Researcher: What is the target, and where does the binder sit?

Modeller: It is an Hpt domain-containing protein from Hyphomicrobiales. An antibody Fv covers several helices and an adjoining loop. All structures and binding effects here are predictions, with nothing measured.

Researcher: The target sequence is: MLIHASFGAPELSSRIGDRHLAEEEHMAKNSAPAIPADETAPVDLAHLHRYTLGNAALDKEVLDLFRQTAPGYLDGLRSADESKAWVEAAHALKGSARAIGAWKVGLIAERLERLPGGPAGVEKPGLIEELAAALAVVDRFIAVLPAPD

The starting heavy (HC) and light (LC) chains are: VH: DVQLQESGPSLVKPSQTLSLTCSVTGDSTEFDSWSWIRKFPGNRLEYMGYVLFFGITSYNPSLKSRISITRDTSKNQYYLDLNSVTTEDTATYYCANDFDGYWGQGTLVTVSA VL: DIVLTQSPATLSVTPGNSVSLSCRASQSVNPFLHWYQQKSHESPRLLIKAANIRLSGIPSRFSGSGSGTDFTLSINSVETEDFGMYFCQQSYTHPPTFGGGTKLEIK

A model of the two together, with the target as the first chain:
């Protein structure tokens, strides 16, 4: 499936003060999908359904795999002490979250990827707690989804 | 951005297996689903199958018993095998990442005795 | 499988004029309807996803609209580079399917 070696090369952009605007501009360029009823849900299920090319059984399998793999990416960010390991973990989580439509997790992961100072950044502890909270919300959301027919 | 290139034989005999390679180069992009799609004479397009970031595959039911899609992440390649081909499998074969909409150039495969 | 019917099959237009291309689905697919362009000797290119979301880098003269079973791709003030084939594609129900295409050609 994935053809990117190690989920691709990291792309770092660290500028204090510009990070929030860059993230908003990026999201604005990728206009939100046509409005489903639960656009603000922890997982954008319309996007997920497009990702699986309309395969409802795969929607569930991909969500289950995200639940199984995301804790490892979070642990990787907590334990990273060098820029390479830091960016790799943040990039993998960002990509996984965007694949399934967990937009908030993706946004926080991108902020971590671009964090000034990276694993030594002053804002790291706060962002890691935001990430952990967002992942917990996604996990609970997935846990209560009805089984596909 | 991502660039995709199909490679493999241009001529295959009926009853044999058609095997194609998709080579991916360029900068990393968003994670996506990776597909094989073919275009028949007369411009009819058909999704054949895909492989997802997590390694899950899915195939068009019309091809399910004949198709296999695999990948080699160390080479940035994914592959199509289509068994037991007939002349009706003559088409231009594309690999693509579906979410971002980048396709390869396509490779024409003719099935002929 | 969901059948997508595109019309017209061929559309001749003088550059500078505006056109609309139709895609009708055999059942509701909203918003999982996407538009591709394929120019001669080029690979297909995704223009619009989810009925009306233009991809980055696609000129603003392209827009998508519609819902349910009826979808439209509009090209305002056609330019000479726009001639080629246009396909709609659905990802509402597996397997994904494509329309038969509309050829946009110079009048």
């Amino acid at each position: 499936m994935l053809i990117h070696a190690s989920f691709g090369a990291p792309e770092l952009s660290s500028r204090i003060g510009d990070r929030h605007l860059a993230e908003e501009e990026h999201m604005a360029k990728n206009s939100a999908p046509a409005i489903p009823a639960d656009e603000t849900a922890p997982v954008d299920l319309a996007h997920l359904h497009r990702y699986t090319l309309g395969n409802a059984a795969l929607d569930k399998e991909v969500l289950d795999l995200f639940r199984q793999t995301a804790p490892g990416y979070l642990d990787g960010l907590r334990s990273a002490d060098e820029s390479k390991a830091w960016v790799e973990a943040a990039h993998a989580l960002k990509g996984s979250a965007r694949a399934i439509g967990a937009w908030k997790v993706g946004l926080i992961a991108e902020r971590l990827e671009r964090l000034p100072g990276g694993p030594a950044g002053v804002e790291k502890p706060g962002l890691i707690e935001e990430l952990a909270a967002a992942l917990a919300v996604v996990d609970r959301f997935i846990a209560v989804l009805p089984a596909p027919d | 951005d991502v660039q995709l290139q199909e490679s493999g034989p241009s001529l295959v005999k009926p009853s044999q297996t058609l095997s194609l390679t998709c080579s991916v180069t360029g900068d990393s992009t968003e994670f996506d689903s990776w597909s094989w799609i073919r275009k028949f004479p007369g411009n009819r397009l058909e999704y054949m199958g895909y492989v997802l970031f997590f390694g899950i595959t899915s195939y068009n039911p019309s091809l399910k018993s004949r198709i296999s899609i695999t990948r080699d992440t160390s080479k940035n390649q994914y592959y199509l095998d289509l068994n037991s081909v007939t002349t009706e499998d003559t088409a231009t074969y594309y690999c693509a990442n579906d979410f971002d909409g980048y396709w390869g150039q396509g490779t024409l495969v003719t099935v002929s005795a | 499988d969901i059948v997508l019917t595109q019309s017209p099959a061929t559309l001749s237009v003088t550059p500078g004029n505006s056109v609309s291309l139709s895609c009708r689905a055999s059942q509701s697919v909203n918003p999982f309807l996407h538009w591709y362009q394929q120019k001669s000797h080029e690979s297909p290119r995704l223009l619009i996803k989810a009925a009306n979301i233009r991809l980055s880098g696609i000129p603003s003269r392209f827009s998508g609209s519609g819902s349910g079973t009826d979808f439209t791709l509009s090209i305002n003030s056609v330019e000479t580079e726009d001639f080629g084939m246009y396909f709609c594609q659905q990802s509402y129900t597996h397997p994904p399917t494509f329309g038969g295409g509309t050829k946009l050609e110079i009048k």

Numbering is sequential along each chain, and residues without HC or LC are the target's. In the model, does HC F99Y + LC P31D + LC Y92L tighten or loosen the complex?

Modeller: It loosens the modelled complex. In CDR-H3, HC F99 rests against H47 and R50, but the more polar tyrosine finds no lasting contact as the pose shifts. LC 31 remains unengaged, and LC 92 keeps its backbone hydrogen bond to H49. No single change can be blamed.

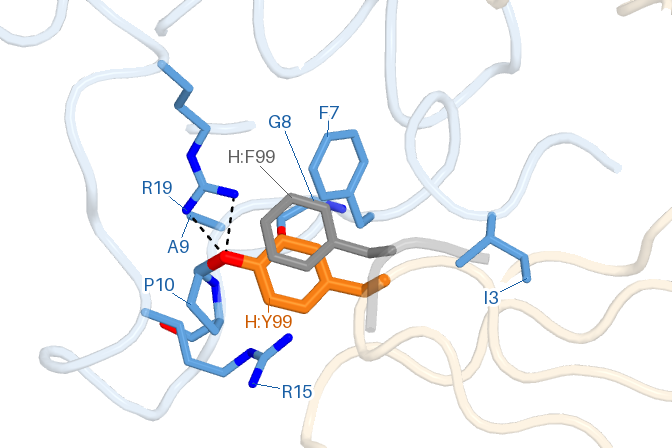
HC F99Y near target I3, F7 and R15, with old side chains gray, new ones orange and target residues blue. The close-ups each come from a single predicted structure, whose polar contacts are dashed; a bond that most other predictions lack is treated as absent in the text.

Researcher: What verdict would you give HC F53V + HC F54M + HC F99E?

Modeller: Unfavourable; predicted binding goes down, with no reliable placement. In CDR-H2, HC F53 originally bonds to Y51 through its backbone, and HC F54 meets L65. Removing three aromatic rings may cost too much nonpolar surface.

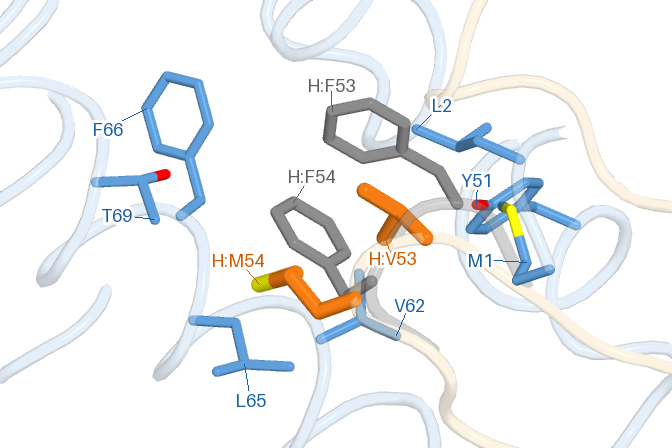
HC F53V + HC F54M near target Y51, V62 and L65.

Researcher: Does LC H94D sacrifice binding strength?

Modeller: Yes, predicted strength falls sharply, and the pose becomes uncertain. This CDR-L3 histidine lies against N55 and shares a backbone hydrogen bond with G54. A negative charge may be costly so close to that loop.

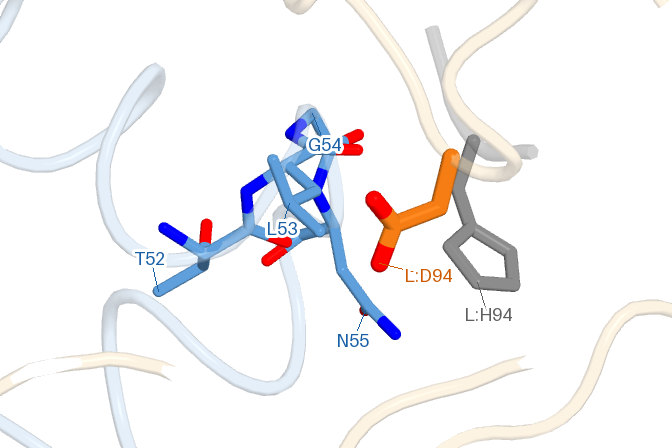
LC H94D beside target G54 and N55.

Researcher: Could HC D32F weaken the interaction?

Modeller: Yes, it likely weakens it, and no dependable pose emerges. The CDR-H1 aspartate only grazes Y51, so its contacts explain little.

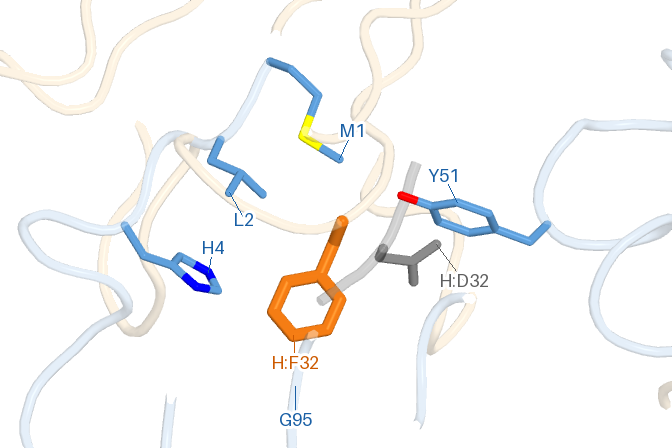
HC D32F near target H4, Y51 and G95.

Researcher: Does LC F32V + LC I53A tighten or loosen the complex?

Modeller: Neither; modelled binding is about unchanged. In CDR-L1, LC F32 covers A46, H49 and R50, while valine reaches only R50. LC 53 stays unengaged. The shifted pose brings HC I56 against V62, perhaps compensating.

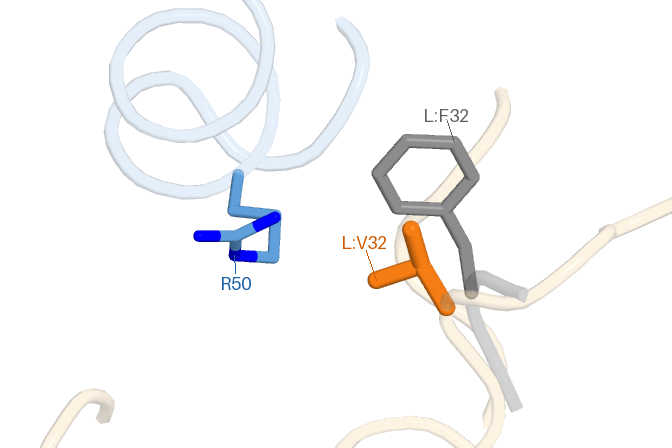
LC F32V beside target R50.

Researcher: What is your verdict on HC S28L + HC F31S + HC L52Q?

Modeller: Strongly unfavourable; predicted binding drops steeply, without a trustworthy pose. HC S28 merely brushes H91, but HC F31 lies on A92 and G95, and HC L52 on Y51. Polar replacements plausibly suit those last positions poorly.

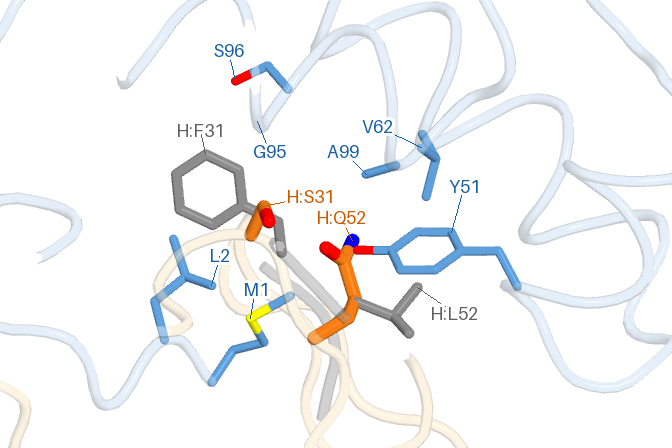
HC F31S + HC L52Q near target Y51, G95 and S96.

Researcher: Is strength sacrificed with HC S28T?

Modeller: No, predicted strength is preserved, although the pose differs. The faint touch on H91 disappears, suggesting it contributes little.

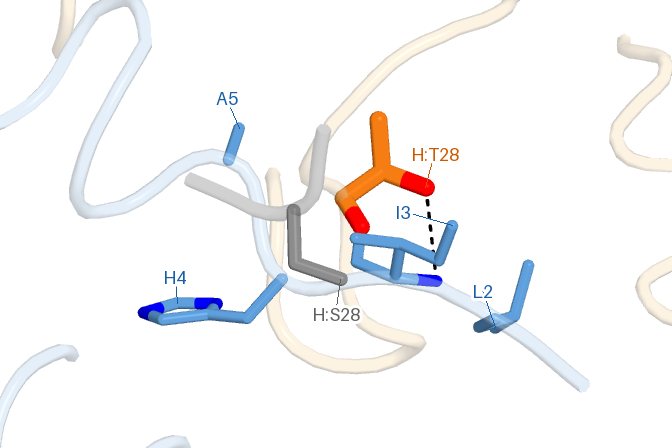
HC S28T near target I3 and H4.

Researcher: Could HC D27A weaken binding?

Modeller: Yes, it probably does, leaving the placement uncertain. This CDR-H1 aspartate has no persistent target contact, so the contacts offer no explanation.

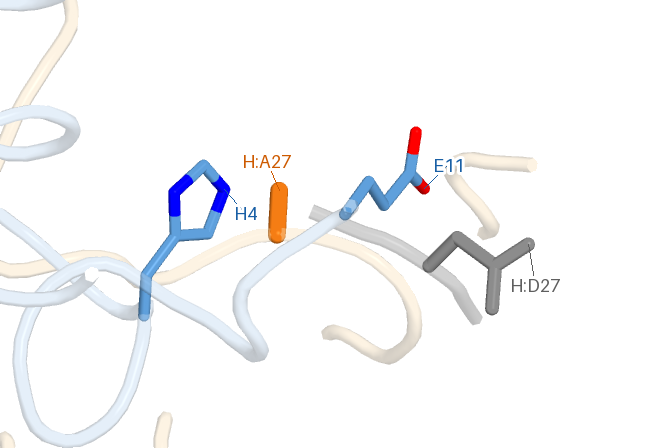
HC D27A near target H4 and E11.

Researcher: Does HC F99V make the complex tighter or looser?

Modeller: Tighter, in the model. Valine keeps H47, reaches Y51 and hydrogen-bonds to R50 through its backbone. HC F31 gains a backbone bond to Y51, and HC F53 meets A99, so the benefit may come from the shifted pose. This becomes the working design.

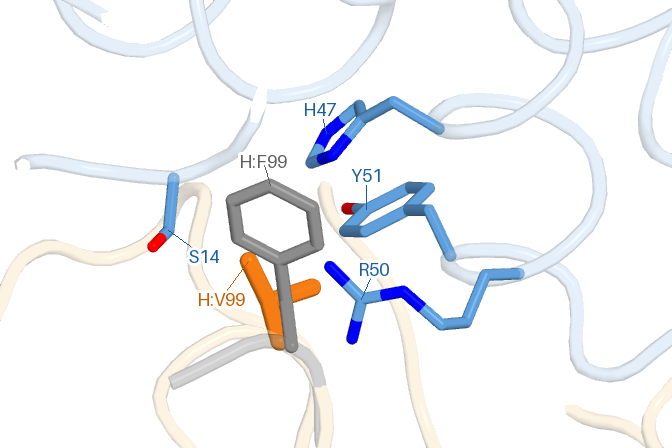
HC F99V beside target H47, R50 and Y51.

Researcher: How would you judge HC S33H + HC L52V + LC F32S?

Modeller: Unfavourably; computed binding goes down. HC H33 bonds to the Y51 backbone and touches L53, and HC V52 retains Y51. However, LC S32 gives up A46 and H49, and HC contacts with S96, L65 and L53 vanish elsewhere. Those losses may outweigh the new bond.

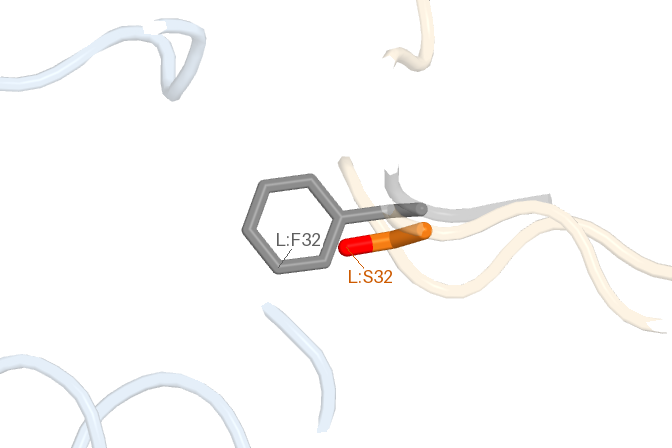
LC F32S, with no target residue close enough to draw.

Researcher: Does LC I53T + LC Y92K + LC H94D cost strength?

Modeller: Yes, a great deal in the prediction, with no credible pose. LC I53 has no stable contact, while LC Y92 bonds to H49 through its backbone. LC H94D is damaging alone, so it may suffice to explain this.

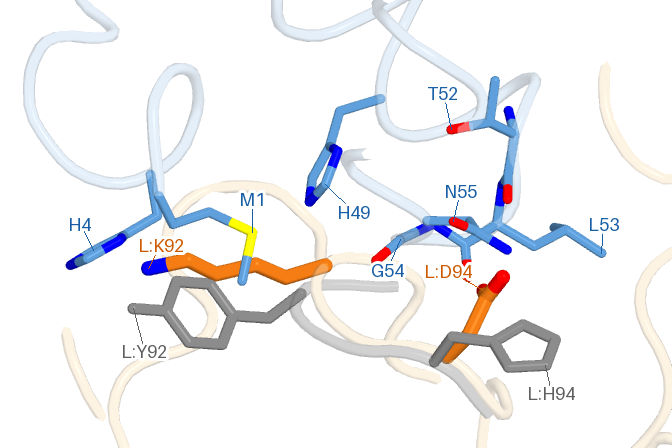
LC Y92K + LC H94D near target H49, G54 and N55.

Researcher: Might HC L52M + HC I56S + LC P96V weaken the interaction?

Modeller: Yes, it likely weakens it greatly, and the placement is unreliable. The original residues touch Y51 (HC L52), L58, E61 and L65 (HC I56), and L53 (LC P96). Disturbing these largely hydrophobic contacts together is a plausible cause.

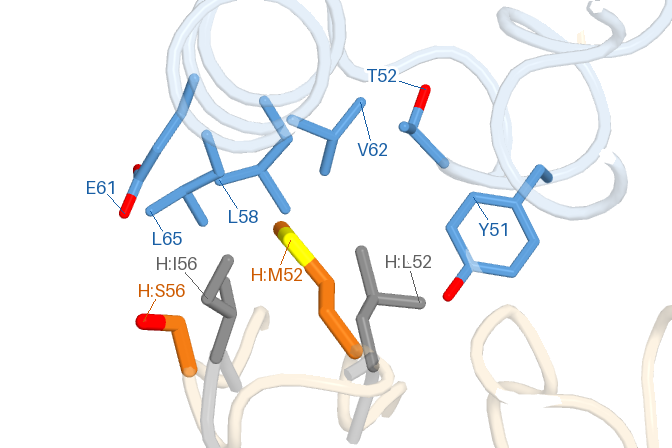
HC I56S + HC L52M near target Y51, L58 and L65.

Researcher: Does HC F31W + HC D98N + LC N30I tighten or loosen things?

Modeller: It tightens the modelled complex. Tryptophan keeps the backbone bond to Y51 and lays a broader ring over A92, G95 and S96. HC 98 loses its charge but still touches L53, LC 30 remains unengaged, and HC S33 gains a bond to the Y51 backbone. The credit cannot be divided, and all three join the working design.

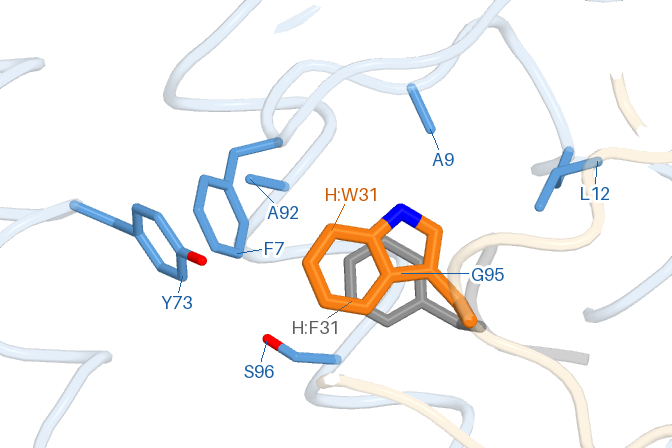
HC F31W beside target A92, G95 and S96.

Researcher: What verdict does HC V99F + LC H94A get?

Modeller: Favourable; predicted binding goes up. The restored phenylalanine touches H47 and Y51, as valine does, and alanine retains the G54 bond and N55 contact. HC N98 trades L53 for a hydrogen bond to the R50 backbone. Both changes are carried forward. The preference at HC 99 may depend on its surroundings, or alanine may supply the gain.

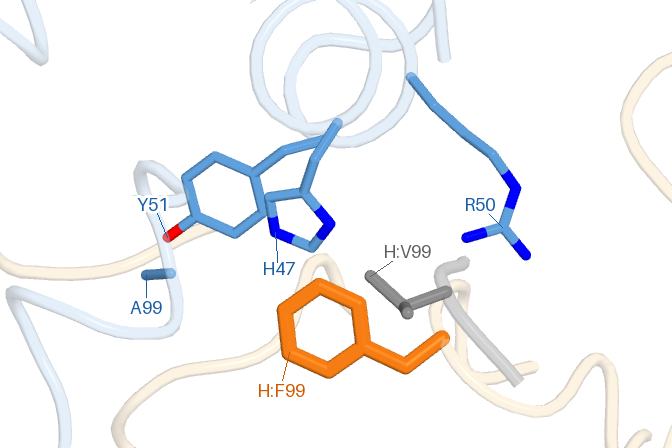
HC V99F beside target H47, R50 and Y51.

Researcher: Does LC A94T give up any strength?

Modeller: No, predicted strength holds about level. Threonine keeps N55 but loses the G54 bond, and HC E30 loses its bond to H91. New contacts with R50 and A99 may offset this. The working design keeps alanine.

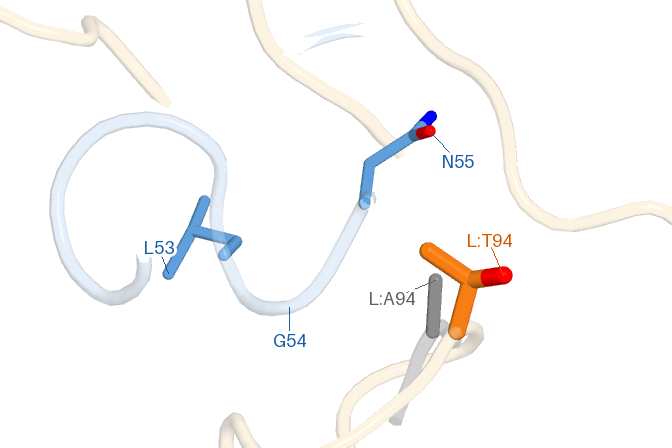
LC A94T beside target L53, G54 and N55.

Researcher: Could HC D32Q + LC F32L weaken binding?

Modeller: Yes, it likely weakens it substantially. HC 32 still only skims Y51, while LC 32 exchanges I3, A46 and H49 for R50. Despite new contacts elsewhere, HC W31 slips off A92 and S96, and HC S33 loses its Y51 bond. An earlier variant tolerates valine at LC 32, so losing that ring may not be the whole cause.

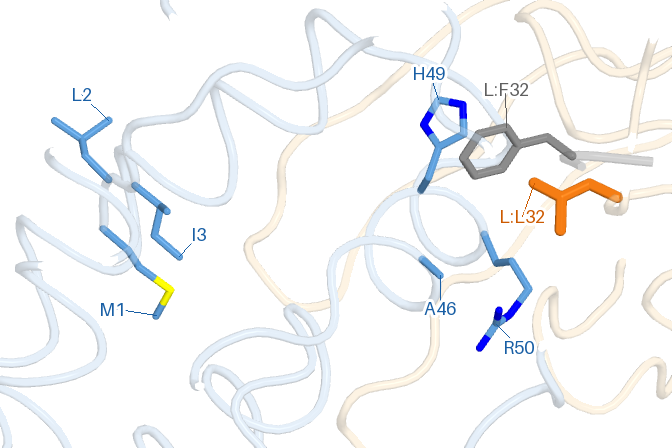
LC F32L near target A46, H49 and R50.

Researcher: Is the complex tighter or looser with HC L52M + HC S58N?

Modeller: Much looser, as modelled. Methionine preserves contact with Y51, T52 and V62, but HC 58 swaps its hydrogen bond to N55 for contact with L58. Bonds from HC E30 to H91 and HC F53 to Y51 also go. Either longer side chain could be displacing the binder.

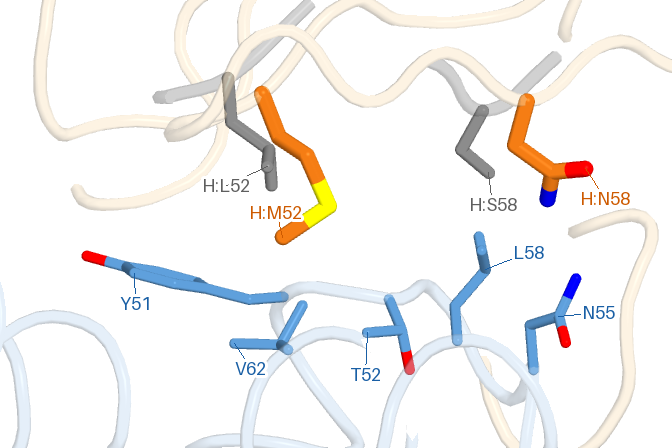
HC L52M + HC S58N near target Y51, N55 and L58.

Researcher: Which design comes out best overall?

Modeller: The one carrying HC F31W + HC D98N + LC N30I + LC H94A, with HC 99 back to phenylalanine. Its interface is confidently modelled, and its predicted binding is far better than at the start.

Its sequence is: VH: DVQLQESGPSLVKPSQTLSLTCSVTGDSTEWDSWSWIRKFPGNRLEYMGYVLFFGITSYNPSLKSRISITRDTSKNQYYLDLNSVTTEDTATYYCANNFDGYWGQGTLVTVSA VL: DIVLTQSPATLSVTPGNSVSLSCRASQSVIPFLHWYQQKSHESPRLLIKAANIRLSGIPSRFSGSGSGTDFTLSINSVETEDFGMYFCQQSYTAPPTFGGGTKLEIK

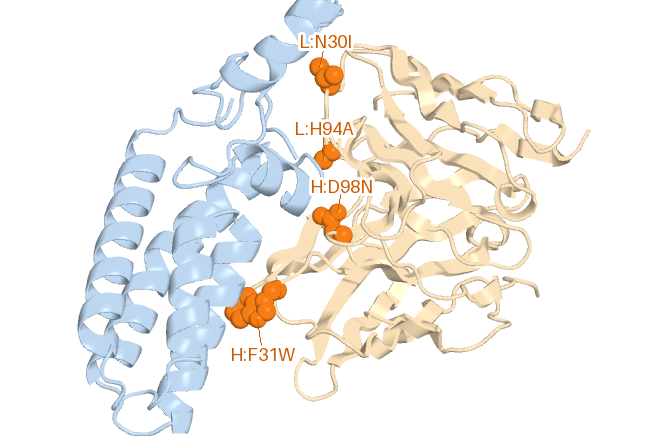
The final complex, target pale blue and binder pale orange, with side chains that differ from the start as orange spheres.

Researcher: What does this target want from a binder?

Modeller: The predictions favour hydrophobic cover around Y51 and the neighbouring helices: a large aromatic at HC 31 over A92, G95 and S96, leucine at HC 52, and aromatics at HC 53 and HC 54 against L65. HC I56 covers L58, and HC 99 suits phenylalanine or valine against H47 and Y51.

Along R50 to N55, they favour hydrogen bonds, many to the target's backbone, from HC S33, HC Y50, HC S58, HC N98 and LC S91. HC Y47 and LC P96 flank L53, and LC 94 suits a small, uncharged residue.

They argue against aspartate at LC 94, against replacing the hydrophobic contacts with polar groups, and against casually changing HC D27 or HC D32, which appear to matter despite little contact. Many of these preferences rest on combined changes and remain tentative.